The target is a DUF493 domain-containing protein from Bacteroidota, or possibly one domain of it: MEPSQFRDLLNENNAWPSVYMFKFICPSDASTIAEVKGLFQGEISDLVMRDSSNGNYVSITIKTRVHDAGEVITYYEKASHIKGLMAL

The starting binder is an antibody Fv: VH: QVQLQESGPGLVKPSETLSVTCTVSGGPTFSRALMWGWIRQPPGKGLEWIGSINIAGFEKYNPSLKSRVTISVDTSKNQFSLKLSSVTAADTAVYYCARNNAHDLEDDDPVPSIYFDHWGQGTLVTVSS VL: DIQMTQSPSTLSASVGDSVTITCRASQSIDDALAWYQQKPGKAPKLLIYKGSKLQSGVPSRFSGSGSGTEFTLTISSLQPDDFATYYCQQSELYSSTFGQGTKLEIK

Computed backbone of the complex, before any changes:
């Protein structure tokens, strides 16, 4: 998706500033989980993790305050470099 | 109720690029919970997944096709499109677009999977000189 | 790549019969499996997802079971509308691989 189209979708569905909920699914691996948390560098207002029933995967739900769609896009761009991570 | 409709060129010459567009109507189109896929079926043969994408930039492709495939989105037209480059007669197929089952993205068991619960009617694309 | 092998390739049965179609994965896929029905000239229809969960609007005579590498679709009390081709689909790590299909024909 083109960045401007994603920005438009974000602006259509959100008012800024706000607390935005990021959701990730990845292998249940301590270093991967640490990388995800590290993207937010203490800006996390809420963190929920849930293991899959087989223990191979984890969902990570992170709420953080964002000022605009550009900040959301930046988080997704940084997350895209984490191997095995799906950003939702 | 969401509806998906494919439109394509009908006929493509060998070595050219095949392009098919999926138009989405009747429901939420590009929310974060949705994934969009392309699946093809050569006449008289089985289903072959081509690739899937979401609005957050996730992309996954069939490894056998990955080097030739691009999936793009035009949110202003509620469309997503498939391009397959350097086609041969083996690329003759009915091309389907599809949307995932949103329940697969809920927190109760986060297994990373896609199940296609809404499909277009398909469009035949023939590769012939 | 995960390979999916369906058996049998063709199955003949009568209205009222119960049938079982098997799908085997080349490696464990946990429960990341779906079953689809396809009639000639139509798009596939999702029947079962996550190994055993029945899609909304699908009759309860369809059931799925299995995990890991071996999965079955059971159709009890076959109706005329059930004669179609059936595909399994694995979807571990958001990839997808379809089985080659099973054609269910009227005897």
């Amino acid at each position: 998706m083109e960045p401007s189209q994603f920005r438009d979708l974000l602006n259509e569905n959100n008012a800024w500033p706000s607390v935005y909920m990021f959701k990730f699914i990845c292998p249940s691996d301590a270093s991967t989980i640490a990388e995800v948390k590290g993207l937010f560098q203490g800006e996390i207002s809420d963190l929920v993790m849930r293991d899959s029933s087989n223990g191979n995967y984890v969902s990570i739900t992170i709420k953080t305050r964002v000022h605009d769609a550009g900040e959301v896009i930046t988080y997704y761009e940084k997350a895209s470099h984490i191997k095995g991570l799906m950003a939702l | 109720q969401v509806q998906l409709q494919e439109s394509g060129p009908g006929l493509v010459k060998p070595s050219e690029t095949l392009s098919v567009t999926c138009t989405v109507s009747g429901g939420p189109t590009f929310s974060r919970a949705l994934m969009w896929g392309w699946i093809r079926q050569p006449p008289g043969k089985g289903l072959e997944w081509i690739g899937s994408i979401n609005i957050a930039g996730f992309e996954k492709y069939n490894p056998s096709l990955k080097s030739r495939v691009t999936i793009s989105v035009d949110t202003s037209k509620n469309q997503f499109s498939l391009k397959l480059s350097s086609v041969t007669a083996a690329d003759t197929a009915v091309y389907y677009c599809a949307r995932n089952n949103a329940h697969d993205l809920e927190d109760d068991d986060p297994v990373p999977s896609i199940y296609f619960d809404h499909w277009g009617q398909g469009t035949l694309v023939t590769v012939s000189s | 790549d995960i390979q999916m092998t369906q058996s049998p390739s063709t199955l003949s049965a009568s209205v009222g019969d119960s049938v079982t179609i098997t799908c085997r994965a080349s490696q464990s896929i946990d429960d990341a499996l779906a079953w689809y029905q396809q009639k000639p000239g139509k798009a596939p229809k999702l029947l079962i997802y996550k190994g055993s969960k029945l899609q909304s609007g699908v009759p309860s005579r369809f059931s799925g079971s299995g995990s890991g590498t071996e999965f079955t679709l059971t159709i009890s009390s076959l109706q005329p509308d059930d004669f179609a081709t059936y595909y399994c689909q694995q979807s571990e790590l958001y990839s997808s691989t379809f089985g080659q299909g099973t054609k269910l024909e009227i005897k």

The site spans the target's strands around Met21, Lys23, Ile25 and Tyr57, the helical residues Gln5, Leu9 and Tyr76, and a hydrophobic C-terminal tail, Met86 to Leu88. VH supplies most of the starting interface, while VL reaches target Asn54, Tyr57 and Met86. Binder residues are labelled VH or VL and numbered sequentially along each chain; unlabelled residues belong to the target. All structures and outcomes here are computed predictions, with no binding measurements behind them.

## Mutant 1: VH position 110

With VH p.Pro110Val, the modelled interface improves. In CDR-H3, the proline rests against Asp51, Ser52 and Ser59; valine keeps Asp51 and Ser52 and trades Ser59 for Arg50. Elsewhere, VH Ala56 picks up Phe6. Removing the proline ring may let the loop settle more comfortably while keeping a small nonpolar side chain. This mutant becomes the current lead.

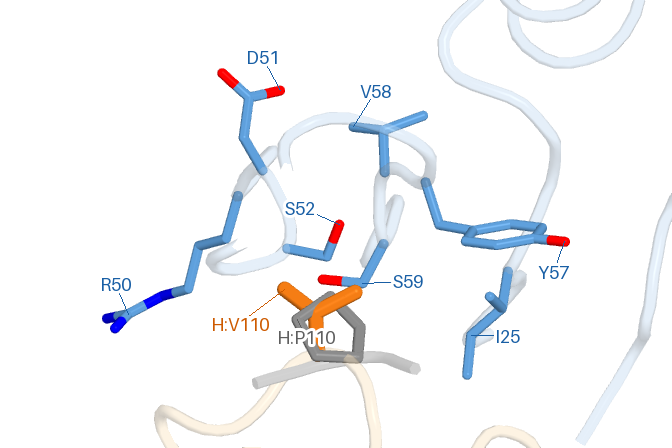
VH p.Pro110Val near Arg50, Asp51, Ser52 and Ser59, with the old side chain gray, the new one orange and target residues blue. Here and below, any dashes link polar atoms that lie close in one sampled model; the text goes by what most predictions agree on, which may be fewer bonds.

## Mutant 2: VH position 105

VH p.Leu105Glu is predicted to bind more weakly. The CDR-H3 leucine nestles against Met21 and Leu88, whereas glutamate finds no lasting partner. Framework residue VH Thr75 also loses its hydrogen bonding to Gln5. A carboxylate is probably a poor match for this greasy patch, and the leucine stays.

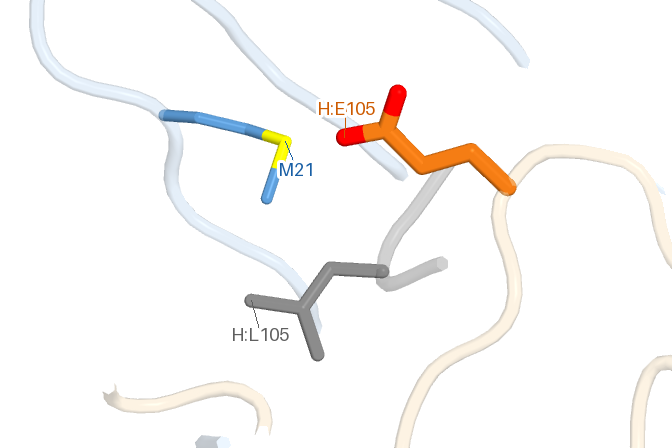
VH p.Leu105Glu near Met21, with the old binder laid onto the new pose.

## Mutant 3: VH position 111

VH p.Val111Gln ranks worse and is dropped. The valine only grazes Ser52, and glutamine holds no stable contact. VH Arg32 stops leaning on Met21 and VH Phe58 leaves Leu88, although VL Tyr94 gains Met86. So little changes locally that the cost may be indirect, through the shape of CDR-H3.

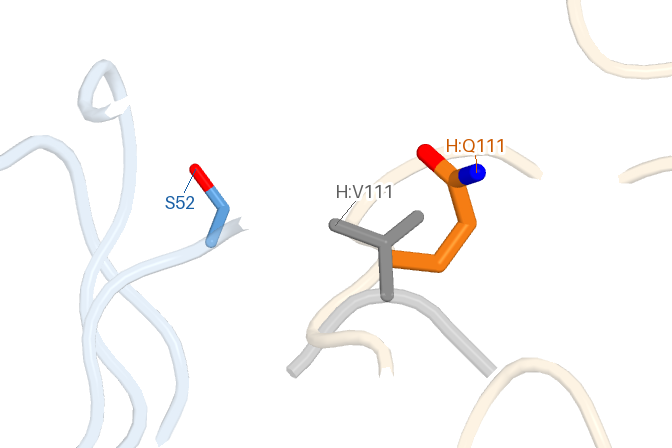
VH p.Val111Gln beside Ser52.

## Mutant 4: across the VH CDRs

The combination VH p.Arg32Met + p.Asn54Met + p.Glu106Tyr + p.Val110Gln brings a large predicted loss. The antibody can no longer be placed reliably on the target, so only the old contacts can be described.

In the current lead, VH Arg32 lies against Tyr20 and Met21 and hydrogen-bonds to Tyr76 and the backbones of Met21 and Leu88. VH Glu106 forms a salt bridge with Lys63, VH Val110 covers Arg50 to Ser52, and VH Asn54 skims Met1 and Leu88. Methionine cannot replace arginine's hydrogen-bond donors, which makes that edit a plausible suspect, but the blame cannot be assigned from this mutant. None of the edits is kept.

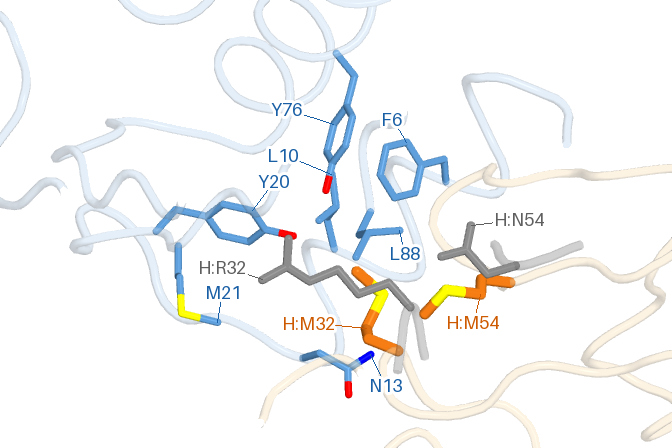
VH p.Arg32Met + p.Asn54Met with Tyr20, Met21, Tyr76 and Leu88.

## Mutant 5: arginine at VH 60

VH p.Lys60Arg leaves the ranking essentially unchanged. Both side chains just brush Met86 from CDR-H2. Exchanging one long, positive residue for another at a marginal contact appears to matter little, and the current lead stands.

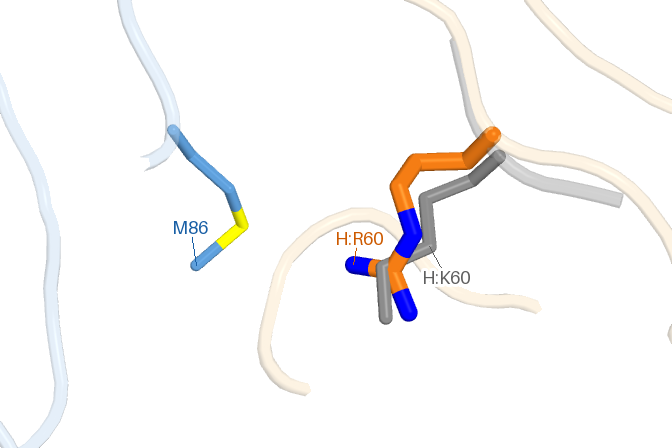
VH p.Lys60Arg beside Met86.

## Mutant 6: phenylalanine at VH 60

With VH p.Lys60Phe, the modelled interaction gets weaker. The ring makes fuller contact with Met86 than lysine does, and VL Tyr94 and VH Phe30 gain Met86 and Leu9, respectively. However, VH Phe58 shifts from Met86 and Leu88 to Ala87, and VH Arg32 loses its hydrogen bond to Tyr76. The new ring may compete with its aromatic neighbour for the tail. Lysine is retained.

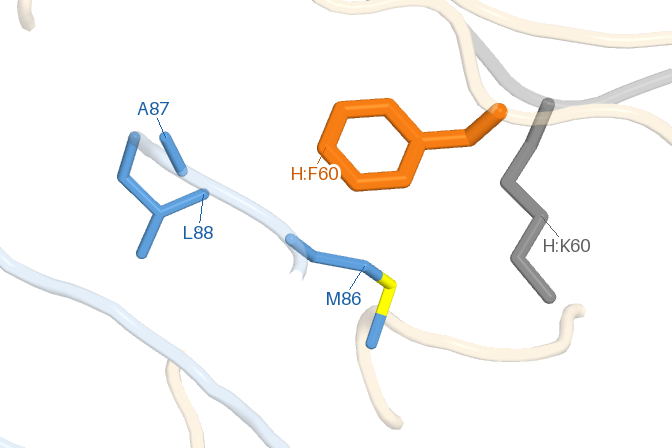
VH p.Lys60Phe with Met86, Ala87 and Leu88.

## Mutant 7: CDR-H2 and CDR-L3

VH p.Ile53Leu + VH p.Ala56Met + VH p.Phe58Asp + VL p.Tyr94Asp ranks worse than the current lead. VH position 53 has no steady partner before or after. VH Met56 keeps alanine's contacts with Phe6 and Tyr76 and adds Leu88. Both aspartates give up Leu88: VH Asp58 retains Met86, while VL Asp94 merely skims Tyr57.

Hydrogen bonds appear from VH Asn54 to Ala87 and from VH Asp108 to Arg50, but the one from VH Arg32 to Tyr76 disappears. Replacing aromatic rings with charges beside a hydrophobic tail is a likely cost, though it is not isolated here. The set is discarded.

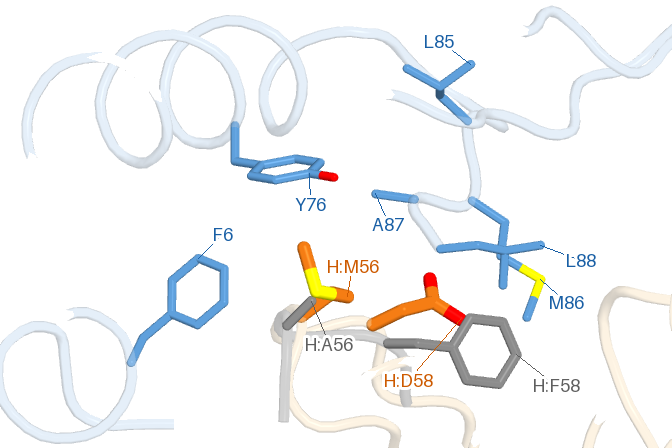
VH p.Ala56Met + p.Phe58Asp among Phe6, Tyr76, Met86 and Leu88.

## Mutant 8: VH position 106

On its own, VH p.Glu106Tyr gives a predicted loss. The salt bridge to Lys63 gives way to contact with Met21 and a backbone hydrogen bond to Lys23. VH Thr75 gains Leu9 but stops hydrogen-bonding to Gln5. The added contacts apparently do not repay the lost polar interactions, so glutamate stays. The drop is smaller than in mutant 4, suggesting that the other edits there contribute too.

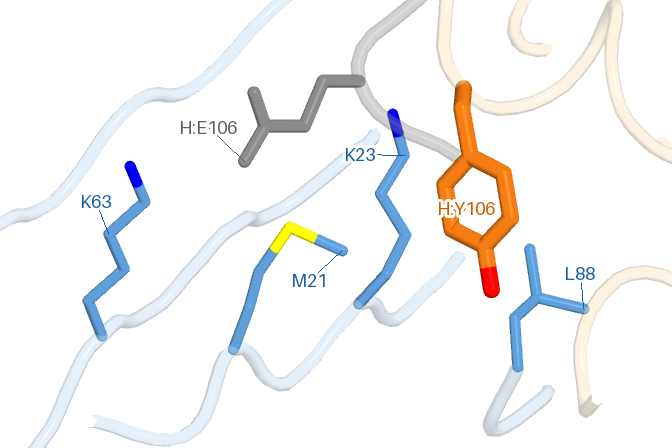
VH p.Glu106Tyr with Met21, Lys23, Lys63 and Leu88.

## Mutant 9: CDR-H2 and the VL loops

With VH p.Ala56His + VH p.Gly57Phe + VL p.Asp30Asn + VL p.Tyr94Ser, the modelled interface deteriorates. The larger residues do reach further: VH His56 adds Ala87 and Leu88 to Phe6 and Tyr76, and VH Phe57 lies against Tyr76 and Ser80, where glycine only grazes Met1.

Meanwhile, VL Asn30 lacks aspartate's hydrogen bond to Ser53, VL Ser94 lacks tyrosine's hold on Leu88, and VH Arg32 again loses its bond to Tyr76. Crowding around Tyr76, a looser VL contact or both could be responsible. The current lead is unchanged.

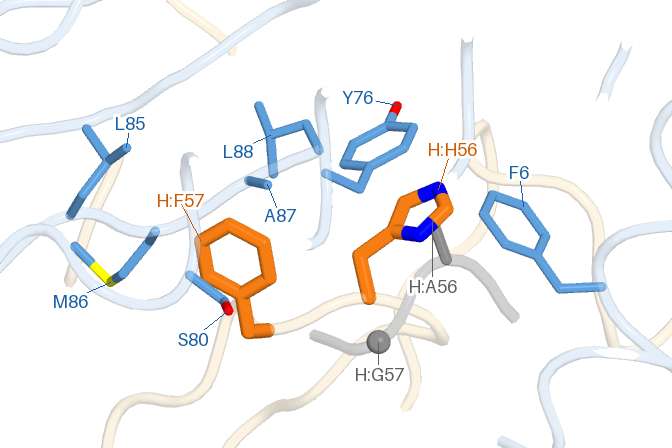
VH p.Ala56His + p.Gly57Phe near Phe6, Tyr76, Ser80, Ala87 and Leu88.

## Mutant 10: CDR-H2, CDR-H3 and CDR-L3

VH p.Ile55Val + VH p.Asn101Pro + VH p.His103Leu + VL p.Glu92Asp is predicted to bind more tightly. The shorter VH Val55 keeps Leu9 and exchanges Phe6 for Met1. VH positions 101 and 103 have no persistent target contact in either form, and VL position 92 moves from a faint contact with Asn54 to one with Tyr57.

Around them, VH Lys60 gains Met86 and VH Pro112 gains Leu88, while VL Tyr94 moves from Leu88 to Cys26 and VL Leu93 leaves Tyr57. A reshaped CDR-H3 is one possible explanation, but no single edit can take the credit. All four carry forward into the current lead.

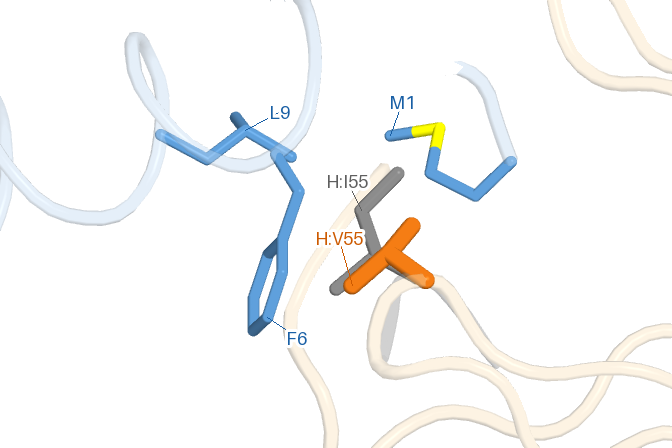
VH p.Ile55Val with Met1, Phe6 and Leu9.

## Mutant 11: VH position 105 in a new background

Applied to the updated lead, VH p.Leu105Glu ranks far worse. Leucine now sits against Leu88, and glutamate once more fails to engage the target. VH Arg32 loses its bond to Tyr76, VH Ala56 trades Phe6 for Leu88, and VH Phe58 leaves Leu88. New CDR-H3 contacts with Lys23 and Ser59 do not compensate. Losses in two backgrounds suggest that this position needs nonpolar surface, and the edit is rejected.

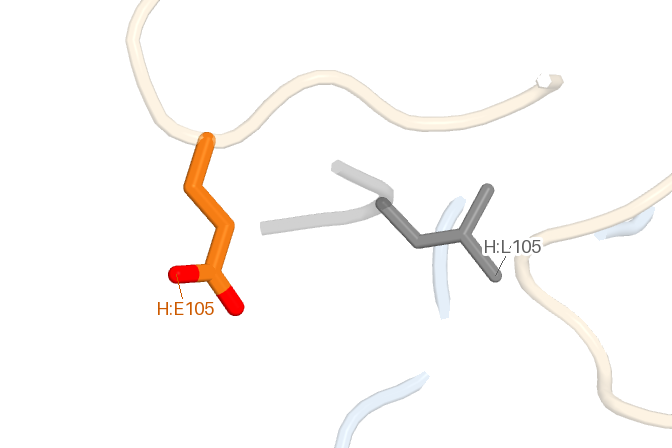
VH p.Leu105Glu with the old binder laid onto the new pose and no target residue close enough to draw.

## Mutant 12: VH position 58

VH p.Phe58Tyr yields a predicted gain. Tyrosine preserves the ring's contacts with Met86 and Leu88, and its backbone now hydrogen-bonds to the backbone of Ala87. VH Leu105 also gains a backbone hydrogen bond to Lys23, while VH contacts with Met1 and the bond from VL Asp30 to Ser53 fall away.

The bond to Ala87 does not use the added hydroxyl, so tyrosine probably helps by adjusting how CDR-H2 sits along the tail. This mutant becomes the current lead.

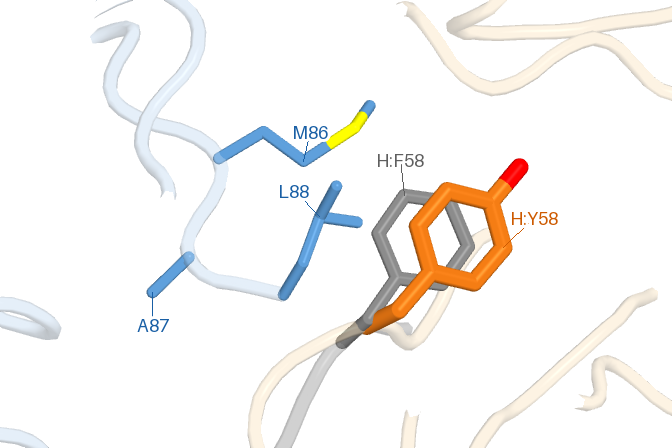
VH p.Phe58Tyr alongside Met86, Ala87 and Leu88.

## Mutant 13: VL position 94

With VL p.Tyr94Arg, predicted binding holds about level. Arginine keeps tyrosine's contacts with Tyr57 and Met86 and adds a hydrogen bond to Tyr57. VH Val55 regains Met1 and VL Asp30 regains Ser53, but VH Tyr58 loses Met86. Arginine's long side chain seems able to stand in for the ring without a net benefit, and the edit is not adopted.

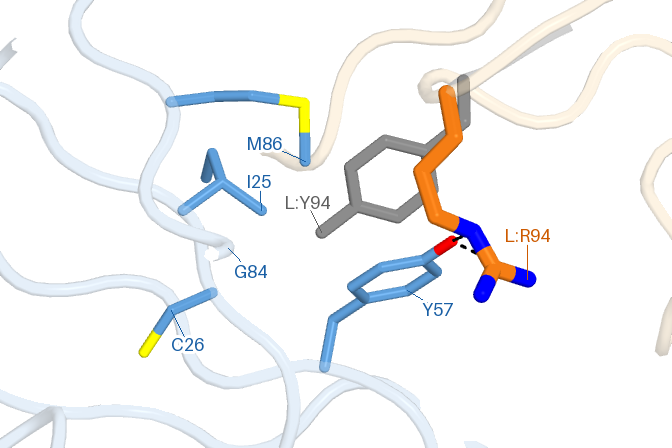
VL p.Tyr94Arg near Ile25, Cys26, Tyr57 and Met86.

## Mutant 14: VL position 30

VL p.Asp30Ser ranks about the same as the current lead. The CDR-L1 aspartate touches and hydrogen-bonds to target Asn54, whereas serine only brushes Ser53 and Asn54. That bond appears dispensable, perhaps because water readily replaces it on this polar loop. Aspartate remains in place.

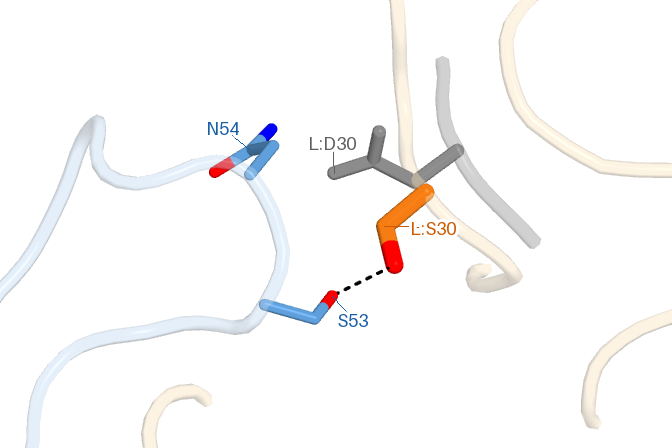
VL p.Asp30Ser beside target Ser53 and Asn54.

## Mutant 15: charge changes in VH, leucine in VL

For VH p.Asn54Asp + VH p.Gly57Arg + VH p.Asp107Arg + VL p.Tyr94Leu, the modelled interaction gets much weaker. VH Arg57 meets Tyr76 more fully than glycine does, but the other edited positions disengage. VH 54 loses its slight contact with Leu88, VH 107 its backbone hydrogen bond to Lys23, and VL 94 its contacts with Tyr57 and Met86.

Despite some gains at Met1 and Met21, VH Arg32 no longer rests on Leu88, VH Ala56 leaves Tyr76, and VH Tyr58 loses its bond to Ala87. A positive charge near Lys23 and extra bulk near Tyr76 may both hurt, though their effects cannot be separated. These edits are left behind.

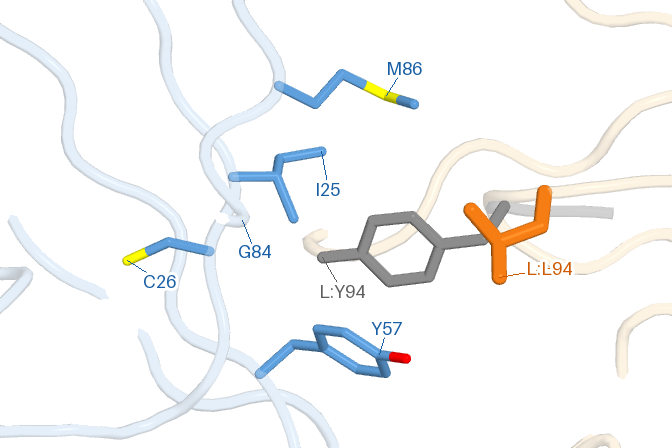
VL p.Tyr94Leu near Ile25, Cys26, Tyr57 and Met86.

## The final design

Mutant 12 is the best overall and ranks far better than the start, with moderate confidence in its predicted interface. It carries VH p.Ile55Val + p.Phe58Tyr + p.Asn101Pro + p.His103Leu + p.Pro110Val, together with VL p.Glu92Asp.

Its sequence is: VH: QVQLQESGPGLVKPSETLSVTCTVSGGPTFSRALMWGWIRQPPGKGLEWIGSINVAGYEKYNPSLKSRVTISVDTSKNQFSLKLSSVTAADTAVYYCARNPALDLEDDDVVPSIYFDHWGQGTLVTVSS VL: DIQMTQSPSTLSASVGDSVTITCRASQSIDDALAWYQQKPGKAPKLLIYKGSKLQSGVPSRFSGSGSGTEFTLTISSLQPDDFATYYCQQSDLYSSTFGQGTKLEIK

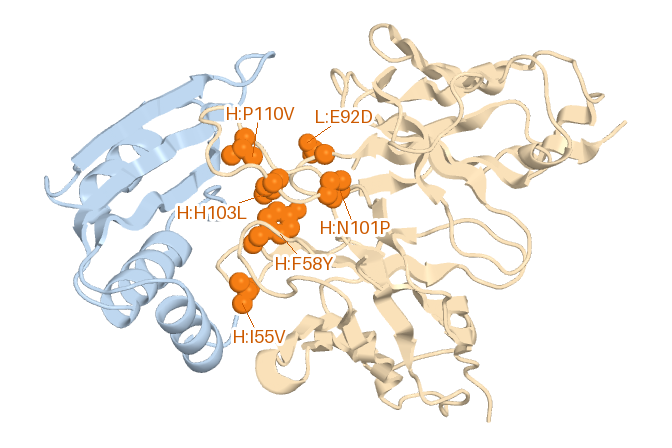
The final complex, with the target pale blue, the binder pale orange and side chains that differ from the start as orange spheres.

## What this target wants

The predictions favor nonpolar cover for the target's tail and Ile25. That means an aromatic ring at VH 58, preferably tyrosine, and leucine at VH 105, supported by VH Val111, VH Pro112 and VL Leu93. At VL 94, either tyrosine or arginine can reach Tyr57 and Met86. Valine is preferred to proline at VH 110, where it ends up against Lys23.

Polar anchors surround this patch. VH Arg32 hydrogen-bonds to Tyr76 and the backbones of Met21 and Leu88, and losing the Tyr76 bond repeatedly accompanies weaker predicted binding. Framework residues VH Val73 and VH Thr75 hold Gln5. The models also favor keeping CDR-H3's acidic stretch: glutamate outranks tyrosine at VH 106, the backbone of VH Asp107 bonds to Lys23, and VH Asp108 pairs with Arg50.

The predictions argue against glutamate at VH 105, glutamine at VH 111 and phenylalanine at VH 60, where lysine or arginine does better. Bulky residues at VH 56 and 57 and aspartates at VH 58 and VL 94 also look unfavorable, though they appear only in combinations. Across these models, an added contact is seldom worth displacing an existing anchor.